A tyrosine at the start of a helix was the landmark of this site on the target, a bromodomain-containing protein from Digenea. In the starting antibody Fv, both the heavy chain (HC) and the light chain (LC) reached it.

Target sequence: MEPVWIQEAKQLAEKIRPILNALRSHILAGPFQKPVTVDEAPDYYDIIVFPIDLSTMWERLKSNYYVTKSLFIADMMRMFHNCRTYNQQDSYLYRSANTLERYFINKMKEADLWP

Starting Fv: VH: EVQLQESGPSLVKPSQTLSLTCSVTGDSITDDMWSWIRKFPGNKLEYMGYIAGDDDEVYHPSLKSRISITRDTSKNQYYLQLNSVTTEDTATYYCARSLGDYWGQGTSVTVSS VL: DIVLTQSPATLSVTPGDSVSLSCRASQSIRRLLHWYQQKSHESPRLLIKYAKTSVSGIPSRFSGSGSGTDFTLSINSVETEDFGMYFCQQVFKSLSTFGGGTKLEIK

Structure prediction before any mutation:
């Protein structure tokens, strides 16, 4: 017999999965799909202490890490914040993070998961 | 499926304003970046700018004084306005989602007296 | 200003040949580069996004490689429908720029 909190985490995961898939399939999401490599950005991990990306969130979803919506929101919002911290305001990536953040919030509102 | 369609005049006189419309189906214009790109005679592409959510706008510096990109979410359309055109603005104009995963079919605009 | 230099300007080939098209950036753009095909009287079509990622529905004979400043689009065994213009585009700065293009034409 599964504990109630595991059952609730699985129910939440069914609501989150289509949202995370929508983000992963968005054309602007390419730079966020996998961890940033040192070859791409040699100083990235000097600046970004708590990295996160869409593939890591996907693994967390599969392992029932997201026992509350707040954990999922925190990871996703941190991904966008990291992007705006590392990149200059005039970069495409900085602007992409703003657009993807709006897209994410709208998807969460449609699922009654926002705020 | 996402589709984009340009519409507007094919001939504009110098010093006038070029106004184009992009009609979008299959996607909401509030959920992405929406671009205008033009192709000059000679196969040179120029990224003119985009509009995104919360009216975030980026314009080519050479056009900044005379370009405007706007949208009407109720019609799911966005617009290009280019003021004070010259013959150097003769081009095929495209609308595109983001930086180009979907393009309109293009509209040829000639600037001539 | 990020300048993209494509070479060669024109590439004449026979169907079945394998080819490589070059795009060089004036500064590092990481992997933030797209490749497009534009055939006569058509709109550009996205082939490769973010230097190496294939776009759904694009034939597997198209592949991309490179990062930083040097990028390559490879076409393995060119087909008759592949002739046309090819453009690279940087998506590193919010103001995007395109390369000058490579014309792939029948020999």
């Amino acid at each position: 017999m599964e504990p109630v909190w595991i059952q609730e985490a699985k129910q939440l995961a069914e609501k989150i999965r289509p949202i995370l898939n929508a983000l992963r399939s968005h054309i602007l999401a390419g730079p966020f799909q996998k961890p940033v490599t040192v070859d791409e950005a040699p100083d990235y991990y000097d600046i970004i202490v708590f990295p996160i990306d869409l593939s890591t969130m996907w693994e967390r979803l599969k392992s029932n890490y997201y026992v509350t919506k707040s954990l999922f929101i925190a990871d996703m919002m941190r991904m966008f914040h990291n992007c705006r911290t590392y990149n200059q305001q005039d970069s495409y990536l900085y602007r992409s993070a703003n657009t993807l953040e709006r897209y994410f919030i709208n998807k969460m509102k449609e699922a009654d998961l926002w705020p | 499926e996402v589709q984009l369609q340009e519409s507007g005049p094919s001939l504009v006189k110098p010093s006038q304003t070029l106004s184009l419309t992009c009609s979008v189906t299959g996607d909401s214009i509030t959920d992405d970046m929406w671009s205008w790109i033009r192709k000059f005679p000679g196969n040179k592409l120029e990224y003119m700018g985009y509009i995104a959510g919360d009216d975030d706008e980026v314009y080519h510096p050479s056009l900044k004084s005379r370009i405007s990109i706007t949208r009407d979410t109720s019609k799911n359309q966005y617009y290009l306005q280019l003021n004070s055109v010259t013959t150097e603005d003769t081009a095929t104009y495209y609308c595109a989602r983001s930086l180009g995963d979907y393009w309109g079919q293009g509209t040829s605009v000639t600037v001539s007296s | 200003d990020i300048v993209l230099t494509q070479s060669p300007a024109t590439l004449s080939v026979t169907p079945g040949d394998s080819v490589s098209l070059s795009c060089r950036a004036s500064q590092s753009i990481r992997r933030l580069l797209h490749w497009y095909q534009q055939k006569s009287h058509e709109s550009p079509r996205l082939l490769i996004k973010y230097a190496k990622t294939s776009v759904s529905g694009i034939p597997s004979r198209f592949s991309g490689s490179g990062s930083g400043t040097d990028f390559t689009l490879s076409i393995n065994s060119v087909e008759t429908e592949d002739f046309g213009m090819y453009f690279c585009q940087q998506v590193f700065k919010s103001l995007s720029t395109f390369g000058g293009g490579t014309k792939l034409e029948i020999k």

All structures and effects on binding here were computational predictions, not measurements. Numbering runs sequentially along each chain, and residues without an HC or LC label belong to the target.

Initially, CDR-L3 made backbone hydrogen bonds to that tyrosine, Tyr92, and to Asp90. HC Met33 lay against Leu28, Tyr92, Arg95, Ser96 and Thr99, while two CDR-H2 aspartates paired with Arg95 and Arg102. Each mutant was built on the best design so far, the incumbent.

## Mutant 1: LC 92

As far as predicted binding went, LC Phe92→Thr was detrimental. The phenylalanine had bonded backbone to backbone with Tyr92, which threonine only grazed, and its CDR-L3 neighbours lost a salt bridge and a backbone bond to Asp90. The β-branched side chain may have distorted the loop.

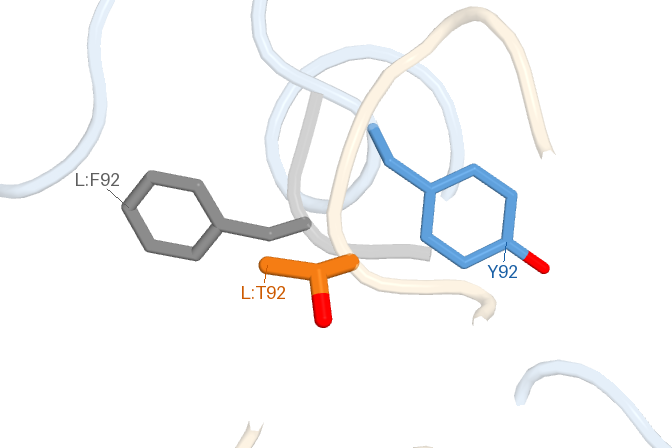
LC Phe92→Thr beside target Tyr92, with the old side chain gray, the new one orange and target residues blue. Dashes in these pictures mark polar contacts in a single prediction; the text follows the consensus of the predictions, so the two can differ.

## Mutant 2: HC 32 and 54

The HC Asp32→Pro + HC Asp54→Ala mutant was expected to bind more weakly than the incumbent. Proline exchanged a hydrogen bond to His26 for packing against Ile27, and alanine gave up the salt bridge to Arg102. Either polar loss could have been responsible.

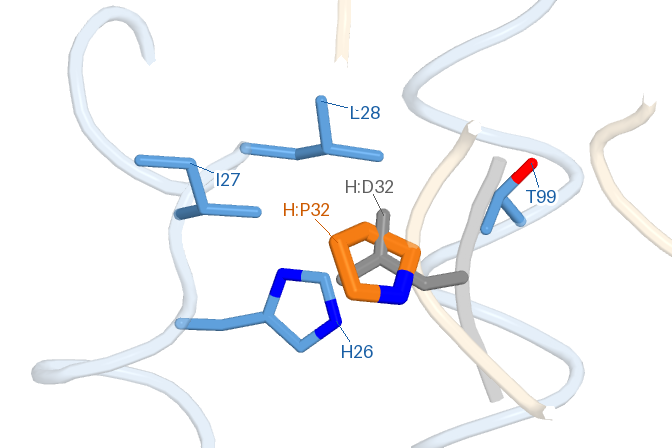
HC Asp32→Pro with target His26, Ile27, Leu28 and Thr99.

## Mutant 3: HC 56 and LC 30

In the model, the HC Asp56→Glu + LC Arg30→Gln form performed on a par with the incumbent and was not kept. Glutamate preserved the salt bridge to Arg95 and added packing, while glutamine in CDR-L1 dropped the hydrogen bond to Asn87. That bond was apparently dispensable, unless the two effects cancelled.

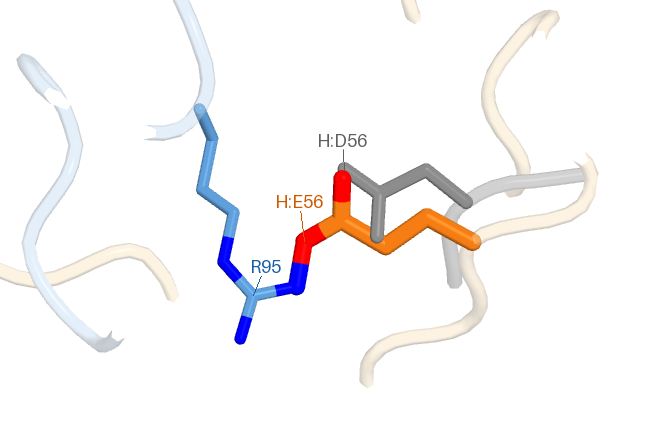
HC Asp56→Glu beside target Arg95.

## Mutant 4: HC 98 and LC 30

HC Ser98→Phe + LC Arg30→Gly was worth a look, because it severely impaired predicted binding. The CDR-H3 serine had brushed Ile27, Leu28 and Tyr92, and the arginine had bonded to Asn87. The mutant could not be placed reliably on the target, so crowding by phenylalanine or loosening by glycine remained guesses.

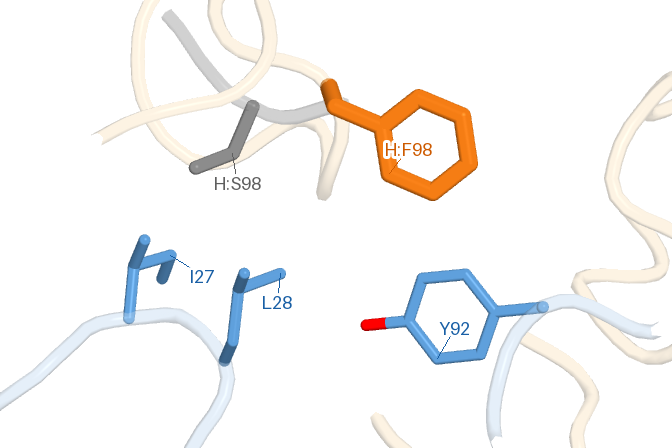
HC Ser98→Phe with target Ile27, Leu28 and Tyr92.

## Mutant 5: HC 53

The HC Gly53→Ser mutant performed about as well as the incumbent in the prediction. Where the CDR-H2 glycine had hardly reached Arg102, serine packed against it and made a backbone hydrogen bond. The extra contacts brought no evident benefit, and glycine stayed.

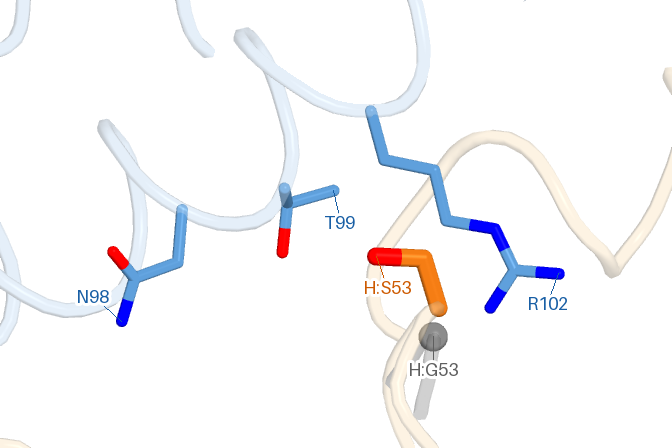
HC Gly53→Ser with target Asn98, Thr99 and Arg102.

## Mutant 6: HC 31 and LC 93

For computed binding, HC Asp31→Lys + LC Lys93→Tyr was highly detrimental. The CDR-H1 aspartate had rested on Tyr103 and made a backbone bond to His26, and the light-chain lysine had paired with Asp90. No dependable complex emerged, though a charge reversal combined with a lost salt bridge was a plausible cause.

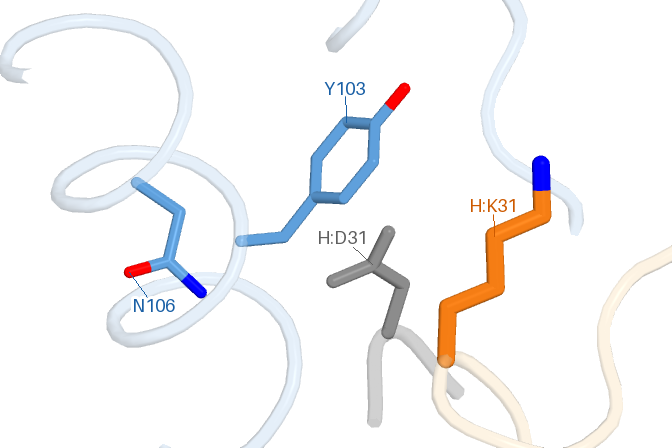
HC Asp31→Lys with target Tyr103 and Asn106.

## Mutant 7: HC 99

The HC Leu99→Pro mutant was expected to bind more strongly, and became the incumbent. Leucine had leaned on Tyr92, whereas proline met Ile27. Nearby, HC Ser98 now hydrogen-bonded to Tyr92, and HC Asp31 bonded to Asn106 instead of His26. Proline's ring may have held CDR-H3 in a suitable shape.

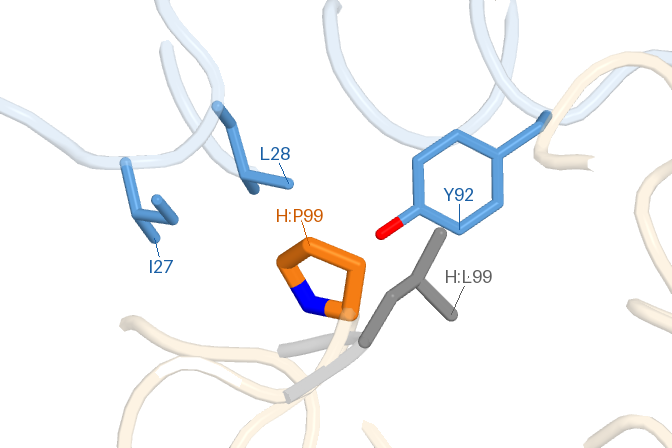
HC Leu99→Pro with target Ile27, Leu28 and Tyr92.

## Mutant 8: HC 52 and 101

As modelled, the HC Ala52→Gln + HC Asp101→Tyr form performed far worse than the incumbent. Glutamine gained a hydrogen bond to Thr99, and tyrosine lay against Ile27 as aspartate had. However, HC Asp32 lost His26 and HC Met33 lost Thr99, suggesting that added bulk displaced CDR-H1.

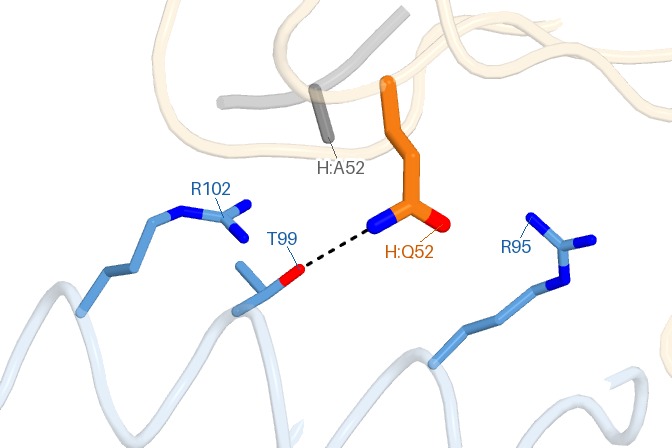
HC Ala52→Gln with target Arg95, Thr99 and Arg102.

## Mutant 9: HC 99 and LC 92

HC Pro99→Gln + LC Phe92→Leu was notable for weakening predicted binding. Glutamine turned from Ile27 back to Tyr92, while leucine retained the backbone bond to Tyr92. The cost could have come from losing proline's rigidity, the aromatic ring, or both.

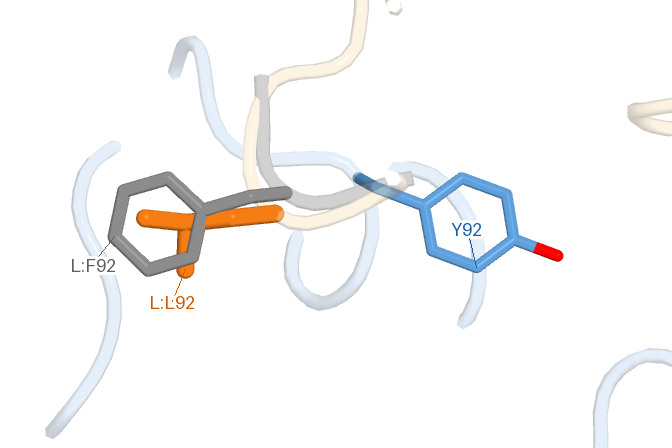
LC Phe92→Leu beside target Tyr92.

## Mutant 10: LC 93

The LC Lys93→Tyr mutant fared worse than the incumbent in the prediction. In this background lysine only skimmed Asp90, Ser91 and Tyr92, and tyrosine packed against Asp90, so contacts alone did not explain the decline. A positive charge near that aspartate may have helped even without a steady salt bridge.

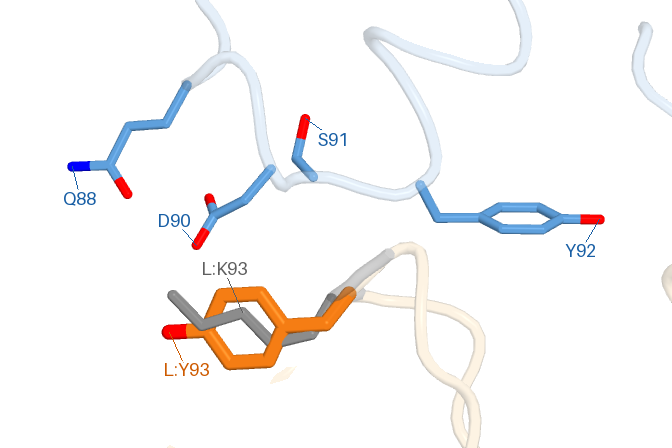
LC Lys93→Tyr with target Gln88, Asp90, Ser91 and Tyr92.

## Mutant 11: HC 98 and LC 94

As far as modelled binding went, HC Ser98→Ile + LC Ser94→Gln was strongly detrimental. Isoleucine replaced the hydrogen bond to Tyr92 with packing, while glutamine kept serine's contacts and added a hydrogen bond to Arg95. Suspicion fell on hydrophobic bulk at HC 98, although neither substitution was tried alone.

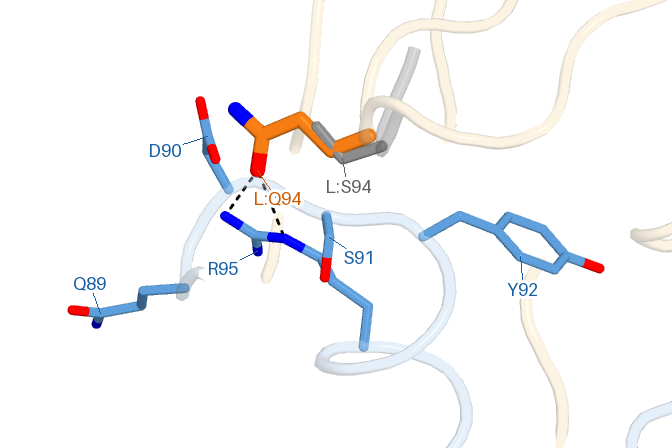
LC Ser94→Gln with target Gln89, Asp90, Ser91, Tyr92 and Arg95.

## Mutant 12: LC 94

The LC Ser94→Ala mutant was expected to bind on a par with the incumbent, and serine remained. Alanine shed the packing against Asp90 and Arg95 but kept the backbone bond to Asp90, which needs no hydroxyl.

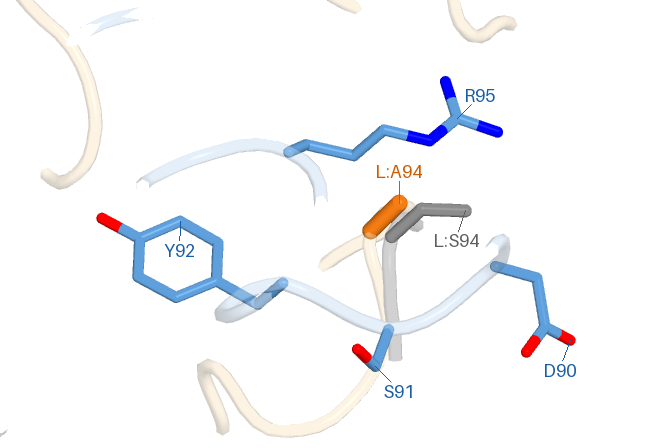
LC Ser94→Ala with target Asp90, Ser91, Tyr92 and Arg95.

## Mutant 13: HC 32

In the model, the HC Asp32→Asn form outperformed the incumbent and replaced it. Asparagine lost the hydrogen bond to His26 and touched the target only lightly. Yet HC Asp31 left Asn106 to recover its backbone bond to His26, and HC Ala52 gained one to Arg102. Removing a charge beside hydrophobic Ile27 and Leu28 perhaps let the loops settle.

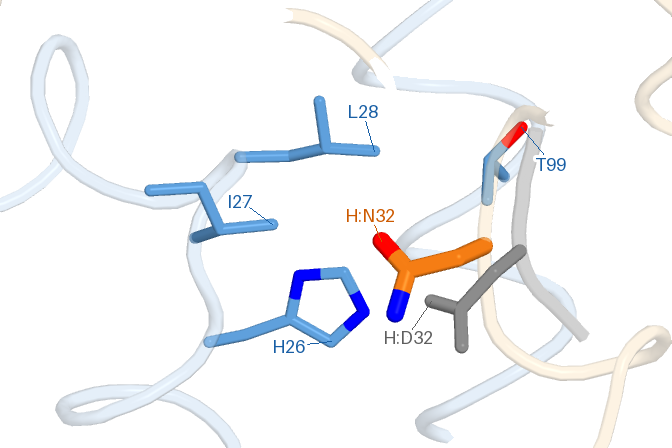
HC Asp32→Asn with target His26, Ile27, Leu28 and Thr99.

## Mutant 14: LC 94 again

LC Ser94→Ala merited a second look on the new incumbent, where it again left predicted binding essentially unchanged and was not kept. Serine's extra hydrogen bond to the Asp90 backbone disappeared, but the bond between the two main chains survived and seemed sufficient.

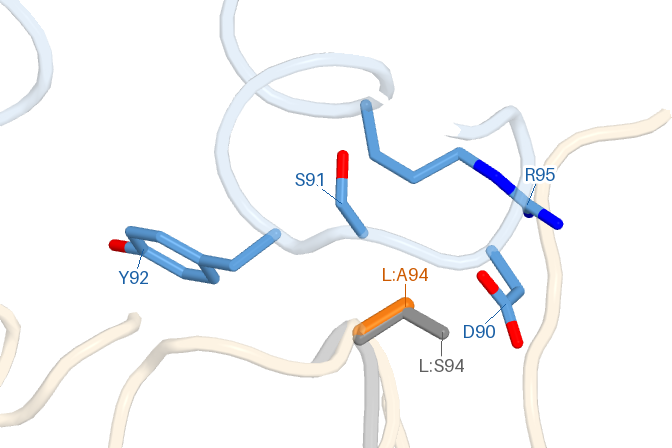
LC Ser94→Ala among target Asp90, Ser91, Tyr92 and Arg95.

## Mutant 15: HC 33 and 98

The HC Met33→Gln + HC Ser98→Asn mutant performed better than the incumbent in the prediction, and both substitutions were kept. Glutamine retained methionine's packing against Leu28 and Thr99, let go of Tyr92, and hydrogen-bonded to Thr99 and the Arg95 backbone. Asparagine, like serine in that incumbent, made only glancing contacts. Meanwhile LC Tyr50 gained packing and a hydrogen bond with Tyr92, and HC Asp56 paired with Arg102. Glutamine's amide plausibly suited this partly polar helix face, but the credit could not be divided.

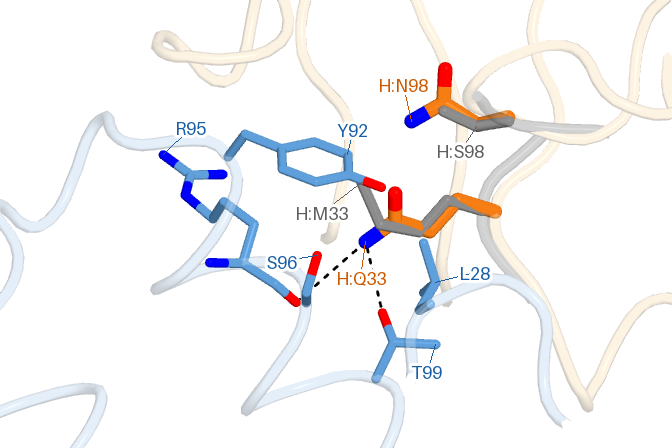
HC Met33→Gln + HC Ser98→Asn with target Leu28, Tyr92, Arg95, Ser96 and Thr99.

## What the predictions favored

The best design carried HC Asp32→Asn + HC Met33→Gln + HC Ser98→Asn + HC Leu99→Pro. Its interface was modelled with confidence, and its predicted binding was far better than at the start.

Final Fv: VH: EVQLQESGPSLVKPSQTLSLTCSVTGDSITDNQWSWIRKFPGNKLEYMGYIAGDDDEVYHPSLKSRISITRDTSKNQYYLQLNSVTTEDTATYYCARNPGDYWGQGTSVTVSS VL: DIVLTQSPATLSVTPGDSVSLSCRASQSIRRLLHWYQQKSHESPRLLIKYAKTSVSGIPSRFSGSGSGTDFTLSINSVETEDFGMYFCQQVFKSLSTFGGGTKLEIK

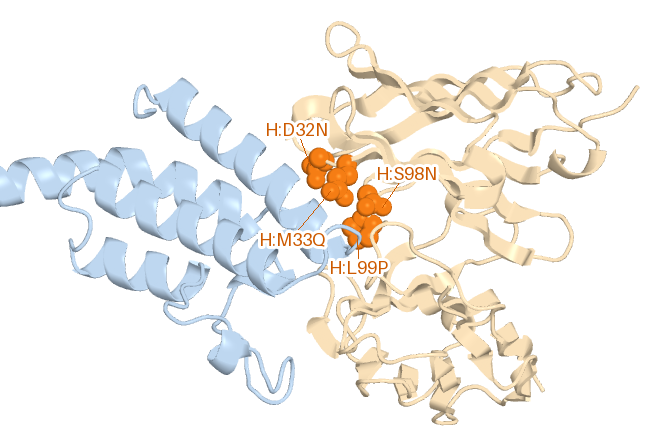
The final complex, with the target pale blue, the binder pale orange and the substituted side chains as orange spheres.

On the light chain, the predictions favored preserving CDR-L3's backbone grip on Asp90 and Tyr92, with phenylalanine at LC 92, lysine at LC 93 and a small residue at LC 94. Around it, LC Tyr50 and LC Val91 met Tyr92, and LC Arg31 paired with Glu40.

On the heavy chain, they favored a neutral amide at HC 32, which bonded to His26 in the final model, and proline at HC 99. They also preferred glutamine at HC 33 together with a compact polar residue at HC 98, while an acid at HC 56 served the target's arginines. Threonine at LC 92 and tyrosine at LC 93 were the clearest things to avoid. Large hydrophobic residues at HC 98, lysine at HC 31 and added bulk at HC 52 and HC 101 accompanied the steepest predicted losses, though always in double mutants.